A binder for this HNH endonuclease from Gemella faces a chemically mixed site, where aromatic and aliphatic side chains lie beside charged ones on largely helical ground. It must cover the nonpolar surface while leaving polar groups paired or open to water. All structures and effects on binding described here come from modelling and have not been tested by experiment.

Target sequence: MSVLFGQIGRYYFIIEYFIKKGGGCILKTCSYCKKIHDKSLNCKPKREYYRDKNNRYSKSKDYLNVIKSNRWKKLSRLIKDLDNNQCLVCRSCGLVSPNSLEVHHIEKVRENLENAFDKDNLITLCIFHHKQAENGTITRDELTQLIWQYREDDINNDIMTI

Starting design, a helical minibinder of 66 residues: SAEERRERILDRLSALSMPGMREFIEAVAAGLPERPARMVRRRLREAKTPSSLRMIIRRLLLTVMQ

Co-folded model of the target and the binder:
Amino acid sequence: MSVLFGQIGRYYFIIEYFIKKGGGCILKTCSYCKKIHDKSLNCKPKREYYRDKNNRYSKSKDYLNVIKSNRWKKLSRLIKDLDNNQCLVCRSCGLVSPNSLEVHHIEKVRENLENAFDKDNLITLCIFHHKQAENGTITRDELTQLIWQYREDDINNDIMTI
Amino acid sequence: SAEERRERILDRLSALSMPGMREFIEAVAAGLPERPARMVRRRLREAKTPSSLRMIIRRLLLTVMQ
């Protein structure tokens, strides 16, 4: 989807308006970087702390509770069906998907438990591309673009799209 | 980096109330071409949680930020 050049400035105004409308920032001394900034800011030292913590615990209790649940078993099949039983990264490269498909969380369960069962946070990947998504070789932004590109078209195949 | 800037803005917009996040999404969608706007509005109707709205906002920031 192309960006409308005449509207770039308006989008930045909209973003700034809503950030201010949210009540402004709440300044506090950050326990990770020791600087004063908005408490909602996910500064680099804070991101590194949680990344290192996650590496020490390869699987969290919350993650295991999610993937063991009957809700997850049903949802992961739904996601694979929604993705036509294809790795969406393979599809984007014109590659044939291998047999072993997994459903990957774009935002990890540890980072955001609330969207662990959200279709927009879930993508079907083969084992190879799943590992690349886990280590950041394939970015969250790229994965997000793929689900929006392919699911809208597949969902609306029988309905006129513009 | 551009990704880090988008993530910071996403975190700030995700701190809005659900009505606030819905209003932001609608304001952005009003400036999109017909098909992308329709896709966004359908997803907005389906979103039931703040985290669902966050994922819509993530997608929109990819479209409107450079």

Each variant is compared with the parent sequence, the best design up to that point. All edits are made in the binder.

## Variant 1: positions 13, 16 and 23

Leu13Thr, Leu16Phe and Glu23Asp together are predicted to be deleterious. All three original residues touch target Phe18, with Leu13 also meeting target Ile19 and Glu23 pairing with target Lys21. The variant has no reliable bound model, and the blame cannot be divided.

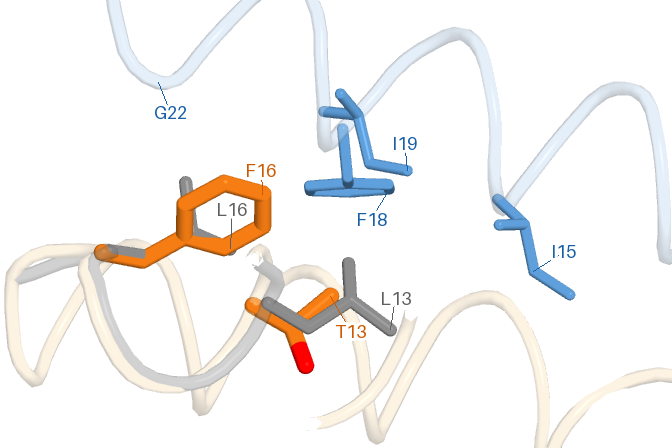
Leu13Thr and Leu16Phe are overlaid on the parent pose near target Ile15, Phe18 and Ile19, with old side chains gray, new ones orange and target residues blue. Each close-up shows one of several predicted models, with close polar atoms joined by dashes; a bond that most other predictions lack is treated as absent in the text.

## Variant 2: position 16

Alone, Leu16Val is predicted to be deleterious. Leucine rests on target Phe18 from a binder loop, whereas with valine the docking becomes uncertain. The shorter, β-branched side chain may fit the ring or the loop less well.

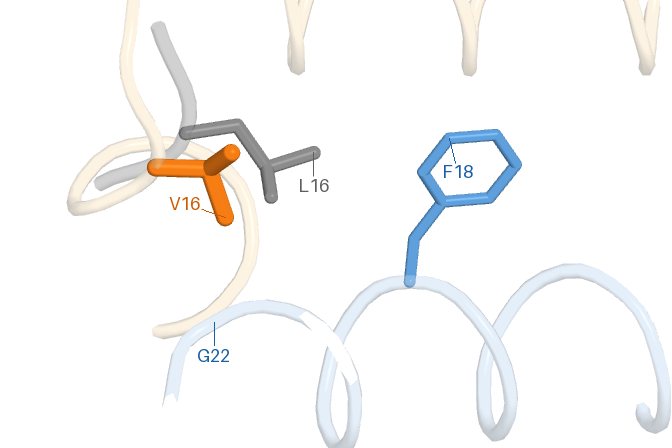
Leu16Val is shown beside target Phe18 and Gly22.

## Variant 3: position 43

The prediction for Arg43Met is deleterious. This helix 3 arginine lies against target Trp148 and forms a salt bridge with target Asp120. Methionine offers a nonpolar chain without the charge, which may explain why no dependable complex emerges.

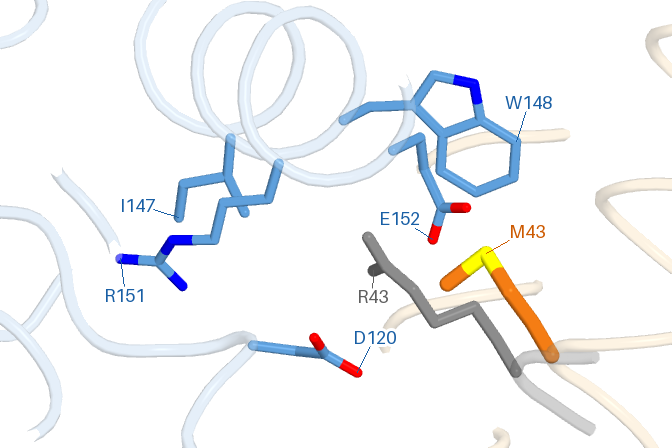
Arg43Met is shown with target Asp120 and Trp148.

## Variant 4: positions 23 and 40

Combining Glu23Trp with Val40Leu is predicted to be deleterious. Tryptophan cannot replace the salt bridge to target Lys21, and leucine enlarges a residue that only grazes target Trp148. Either could underlie the poorly defined binding mode.

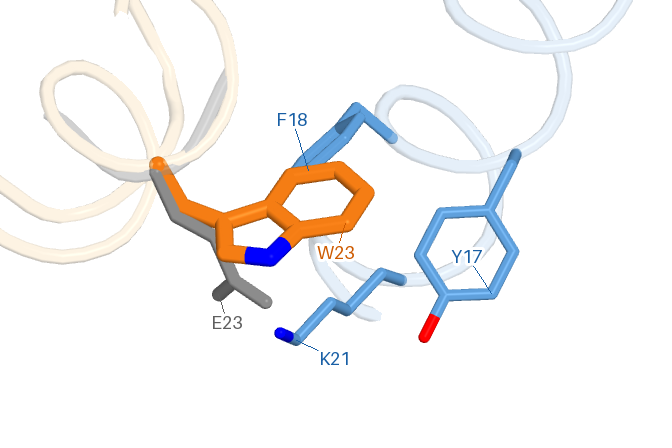
Glu23Trp is overlaid on the parent pose near target Tyr17, Phe18 and Lys21.

## Variant 5: positions 16, 23 and 36

Leu16Met, Glu23Ser and Pro36Leu give a deleterious prediction as a set. They alter contacts with target Phe18, remove the charge facing target Lys21 and replace a proline touching target Met1. Without a trustworthy pose, their effects cannot be separated.

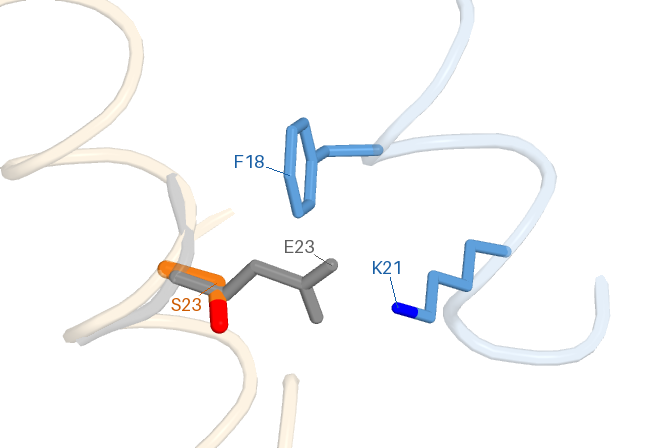
Glu23Ser is overlaid on the parent pose beside target Phe18 and Lys21.

## Variant 6: position 39

Met39Gln is predicted to be beneficial. Like methionine, this helix 3 glutamine lies against target Trp148 and Glu152, but its amide also hydrogen-bonds to the Trp148 backbone. Adding a polar bond at similar size plausibly explains the gain, even though binder Met65 loses touch with target Tyr12. The edit enters the parent sequence.

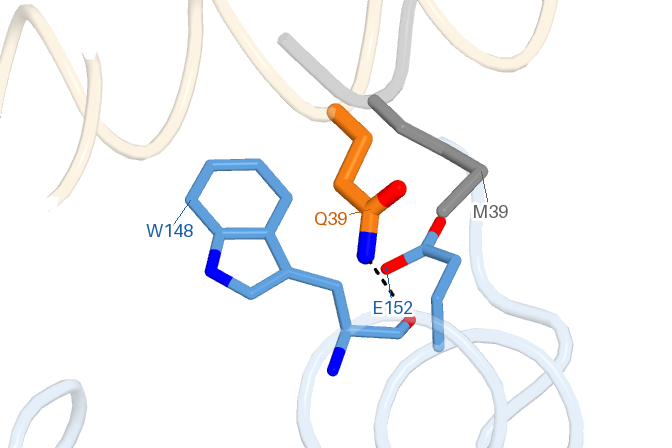
Met39Gln is shown against target Trp148 and Glu152.

## Variant 7: position 6

Arg6Ala is predicted to be strongly deleterious. Alanine cannot make the salt bridge from helix 1 to target Asp141, and the binder is no longer placed with confidence. The arginine may matter especially because binder Glu3 brings a like charge near that aspartate in the starting design.

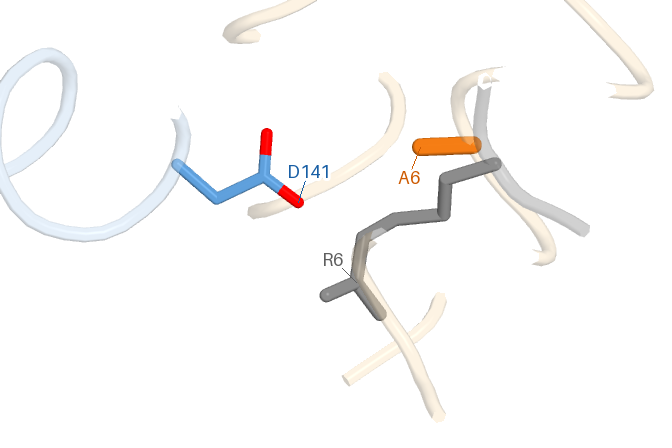
Arg6Ala is overlaid on the parent pose opposite target Asp141.

## Variant 8: position 23

For Glu23Asn, the predicted effect is strongly deleterious. Asparagine is shorter and uncharged, and the modelled complex is unreliable. Since aspartate, tryptophan and serine also appear in losing variants, albeit with other edits, this helix 2 position probably needs both reach across target Phe18 and a negative charge for target Lys21.

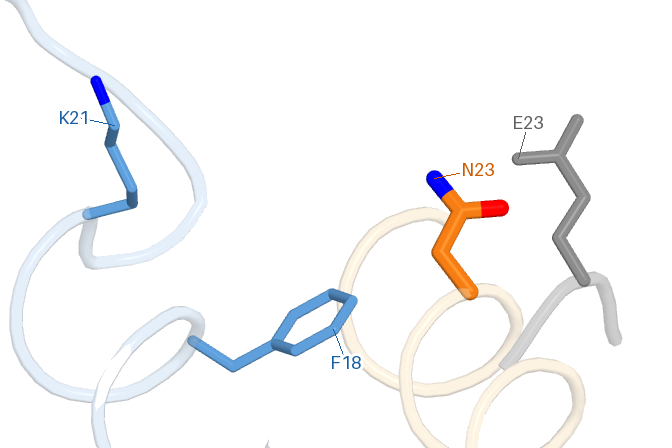
Glu23Asn is shown with target Phe18 and Lys21.

## Variant 9: position 40

Val40Gln is predicted to be highly deleterious. Valine only brushes target Trp148, so its interface contact hardly explains the loss of a credible pose. Both glutamine and the earlier leucine are larger, and may disturb packing around helix 3.

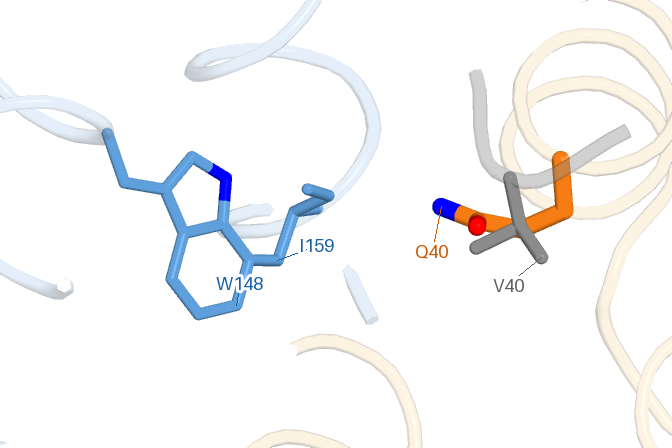
Val40Gln is shown near target Trp148 and Ile159.

## Variant 10: position 55

A strongly deleterious effect is predicted for Met55Tyr. The helix 4 methionine fits against target Glu107, Asp120 and Asn121, while tyrosine yields no convincing complex. Its rigid ring may be too bulky for this space.

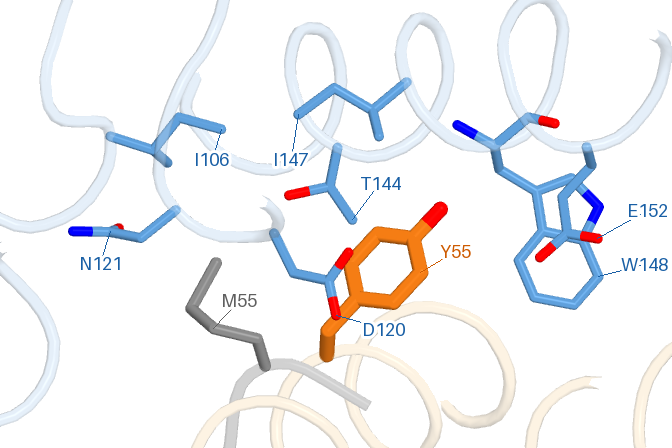
Met55Tyr is shown among target Ile106, Asp120, Asn121 and Trp148.

## Variant 11: positions 31, 39 and 59

Together, Gly31Ala, Gln39Arg and Arg59Tyr are predicted to be beneficial. Ala31 retains its backbone hydrogen bond to target Tyr11 and adds packing against that ring and target Arg10; binder Leu32 now meets Tyr11 too. Arg39 hydrogen-bonds to the backbone of target Arg151 as well as Trp148. Tyr59 stays on Trp148 but gives up target Thr144.

Filling the space left by glycine, adding a donor and pairing aromatic rings could each help, but none is tested alone. All three edits are carried forward.

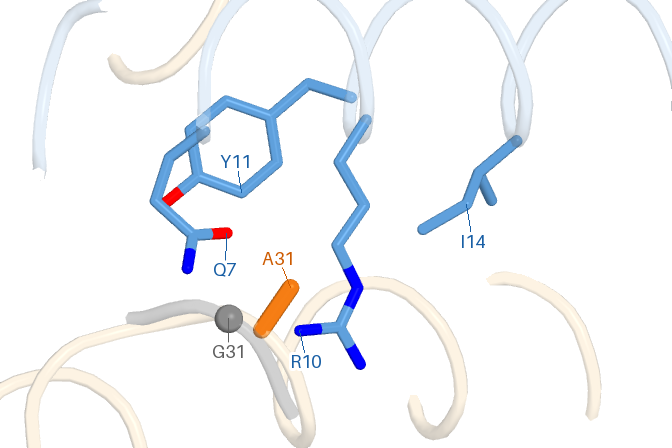
Gly31Ala is shown beside target Gln7, Arg10, Tyr11 and Ile14.

## Variant 12: positions 36 and 55

The pair Pro36Met and Met55Leu is predicted to be beneficial. Proline has no stable target contact in this parent, and Met36 only skims target Leu4, although binder Pro33 now settles against it. Leu55 keeps target Asp120 while exchanging Ile106 and Glu107 for Asn115, Asp118 and Asn121. A compact aliphatic residue may fit where tyrosine does not, but the credit cannot be assigned. Both edits are retained.

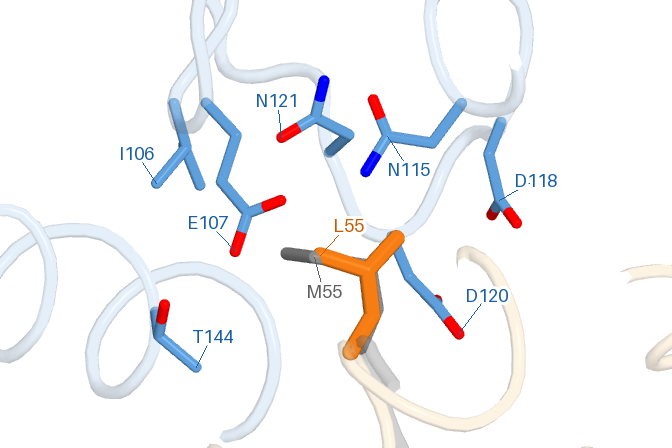
Met55Leu is shown with target Glu107, Asn115, Asp118, Asp120 and Asn121.

## Variant 13: positions 39 and 64

Arg39Met with Val64Ile is predicted to be markedly deleterious. Met39 still touches target Trp148 and Glu152 but cannot hydrogen-bond to the Trp148 backbone. Ile64 adds target Ile15 to its contact with Tyr11. Elsewhere, binder Arg35 and Arg42 gain salt bridges while Glu3 loses a hydrogen bond to target Thr139. The result fits the value of a donor at 39 suggested by Met39Gln, though Ile64 may contribute.

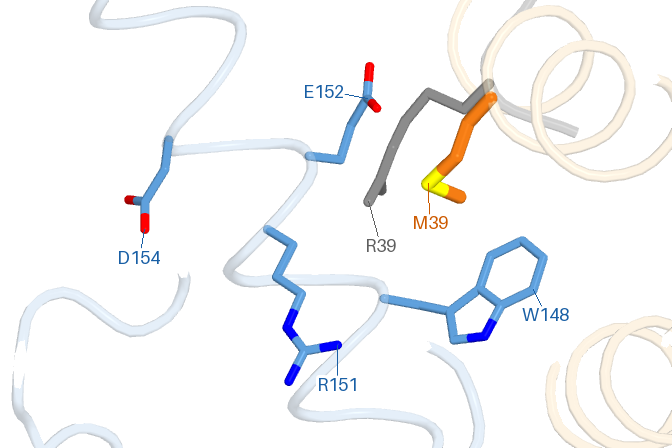
Arg39Met is shown near target Trp148, Arg151 and Glu152.

## Variant 14: positions 3, 28 and 51

The joint prediction for Glu3Met, Val28Ala and Ser51Thr is strongly deleterious. In the parent sequence, Glu3 hydrogen-bonds to target Thr139, Val28 covers target Tyr11, and Ser51 hydrogen-bonds to target Asn112 and Glu114. The binder's placement becomes uncertain, which could reflect a lost polar group, reduced packing or crowding by threonine's methyl.

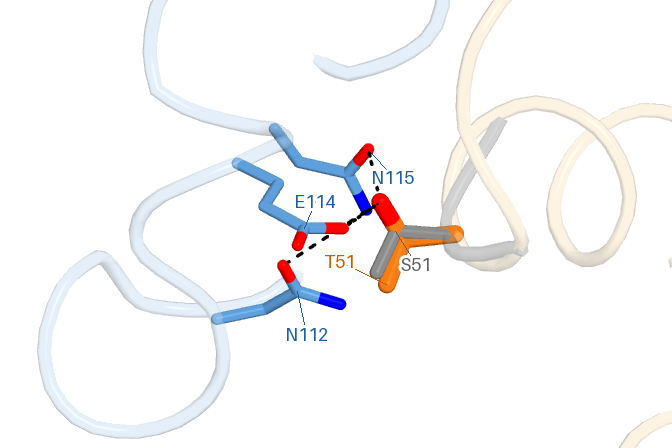
Ser51Thr is shown with target Asn112, Glu114 and Asn115.

## Variant 15: positions 50 and 59

Pro50His and Tyr59Trp are jointly predicted to be highly deleterious. Histidine, like proline, scarcely reaches target Glu114. Trp59 keeps target Trp148 and adds Thr144, while binder Leu55 loses target Asn115. These small contact changes do not account for so large an effect.

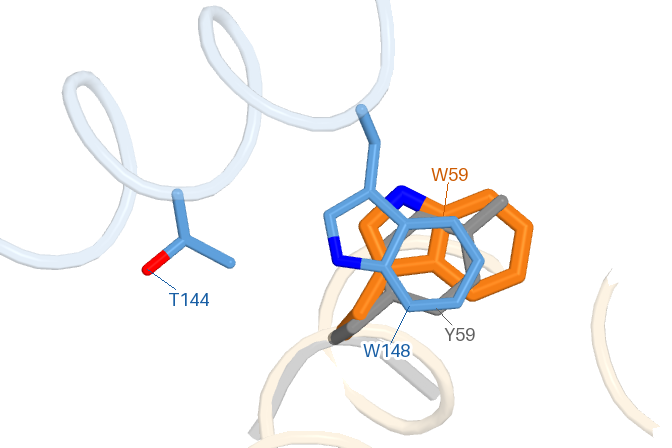
Tyr59Trp is shown against target Thr144 and Trp148.

## Variant 16: positions 6, 11 and 39

Arg6Ala, Asp11Glu and Arg39Phe together are predicted to be strongly deleterious. The edits remove the partner of target Asp141, lengthen an acidic residue engaged in a salt bridge, and eliminate the donor to the target Trp148 backbone. No reliable pose results, but Arg6Ala alone already has that effect, so little is learned about the others.

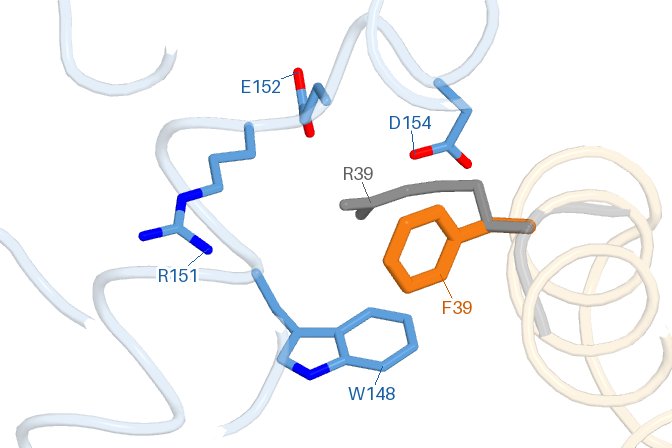
Arg39Phe is overlaid on the parent pose near target Trp148, Arg151 and Glu152.

## Variant 17: position 62

Leu62Ala is predicted to be beneficial. Leucine contacts target Asp141; alanine keeps that contact, adds target Gln145 and hydrogen-bonds to it through its own backbone. Binder Glu7 gains a salt bridge with target Arg140, although hydrogen bonds from binder Glu3 and Ser52 disappear. The smaller side chain may let helix 4 sit closer to this polar surface. The edit is kept.

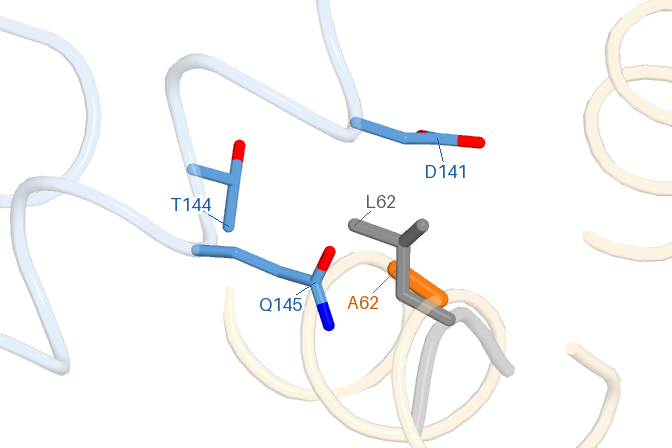
Leu62Ala is shown beside target Asp141, Thr144 and Gln145.

## What the predictions favor

Variant 17 is the best design overall, with a confidently modelled interface and a large predicted improvement over the start. It carries Gly31Ala, Pro36Met, Met39Arg, Met55Leu, Arg59Tyr and Leu62Ala.

Final sequence: SAEERRERILDRLSALSMPGMREFIEAVAAALPERMARRVRRRLREAKTPSSLRLIIRYLLATVMQ

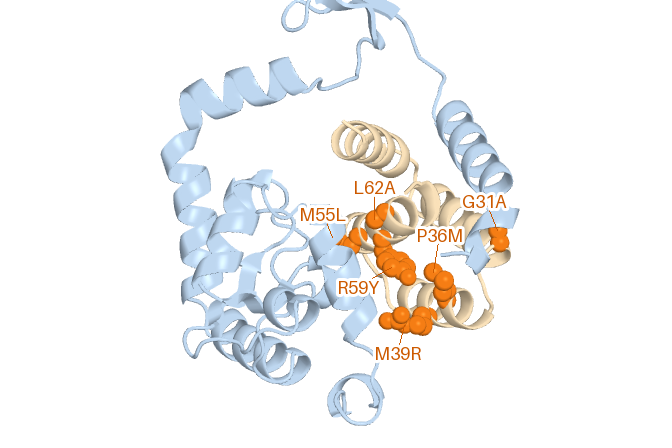
The final complex is shown with the target pale blue, the binder pale orange and side chains that differ from the start as orange spheres.

The predictions favor nonpolar cover for target Tyr11, Ile14, Ile15, Phe18 and Ile19, supplied by binder residues including Leu13, Leu16, Phe24, Val28 and Ala31. Around target Trp148, they favor a long hydrogen-bond donor at 39, valine at 40 and, less certainly, tyrosine at 59. Binder Arg6, Glu23 and Arg43 are best kept as charged partners for target Asp141, Lys21 and Asp120. On helix 4, the models favor a medium aliphatic side chain at 55 and a small one at 62.

The edits to avoid are those that neutralize these salt bridges, shorten Leu16, enlarge Val40, remove the donor at 39 or place a bulky ring at 55. Preferences drawn only from combined edits remain the most tentative.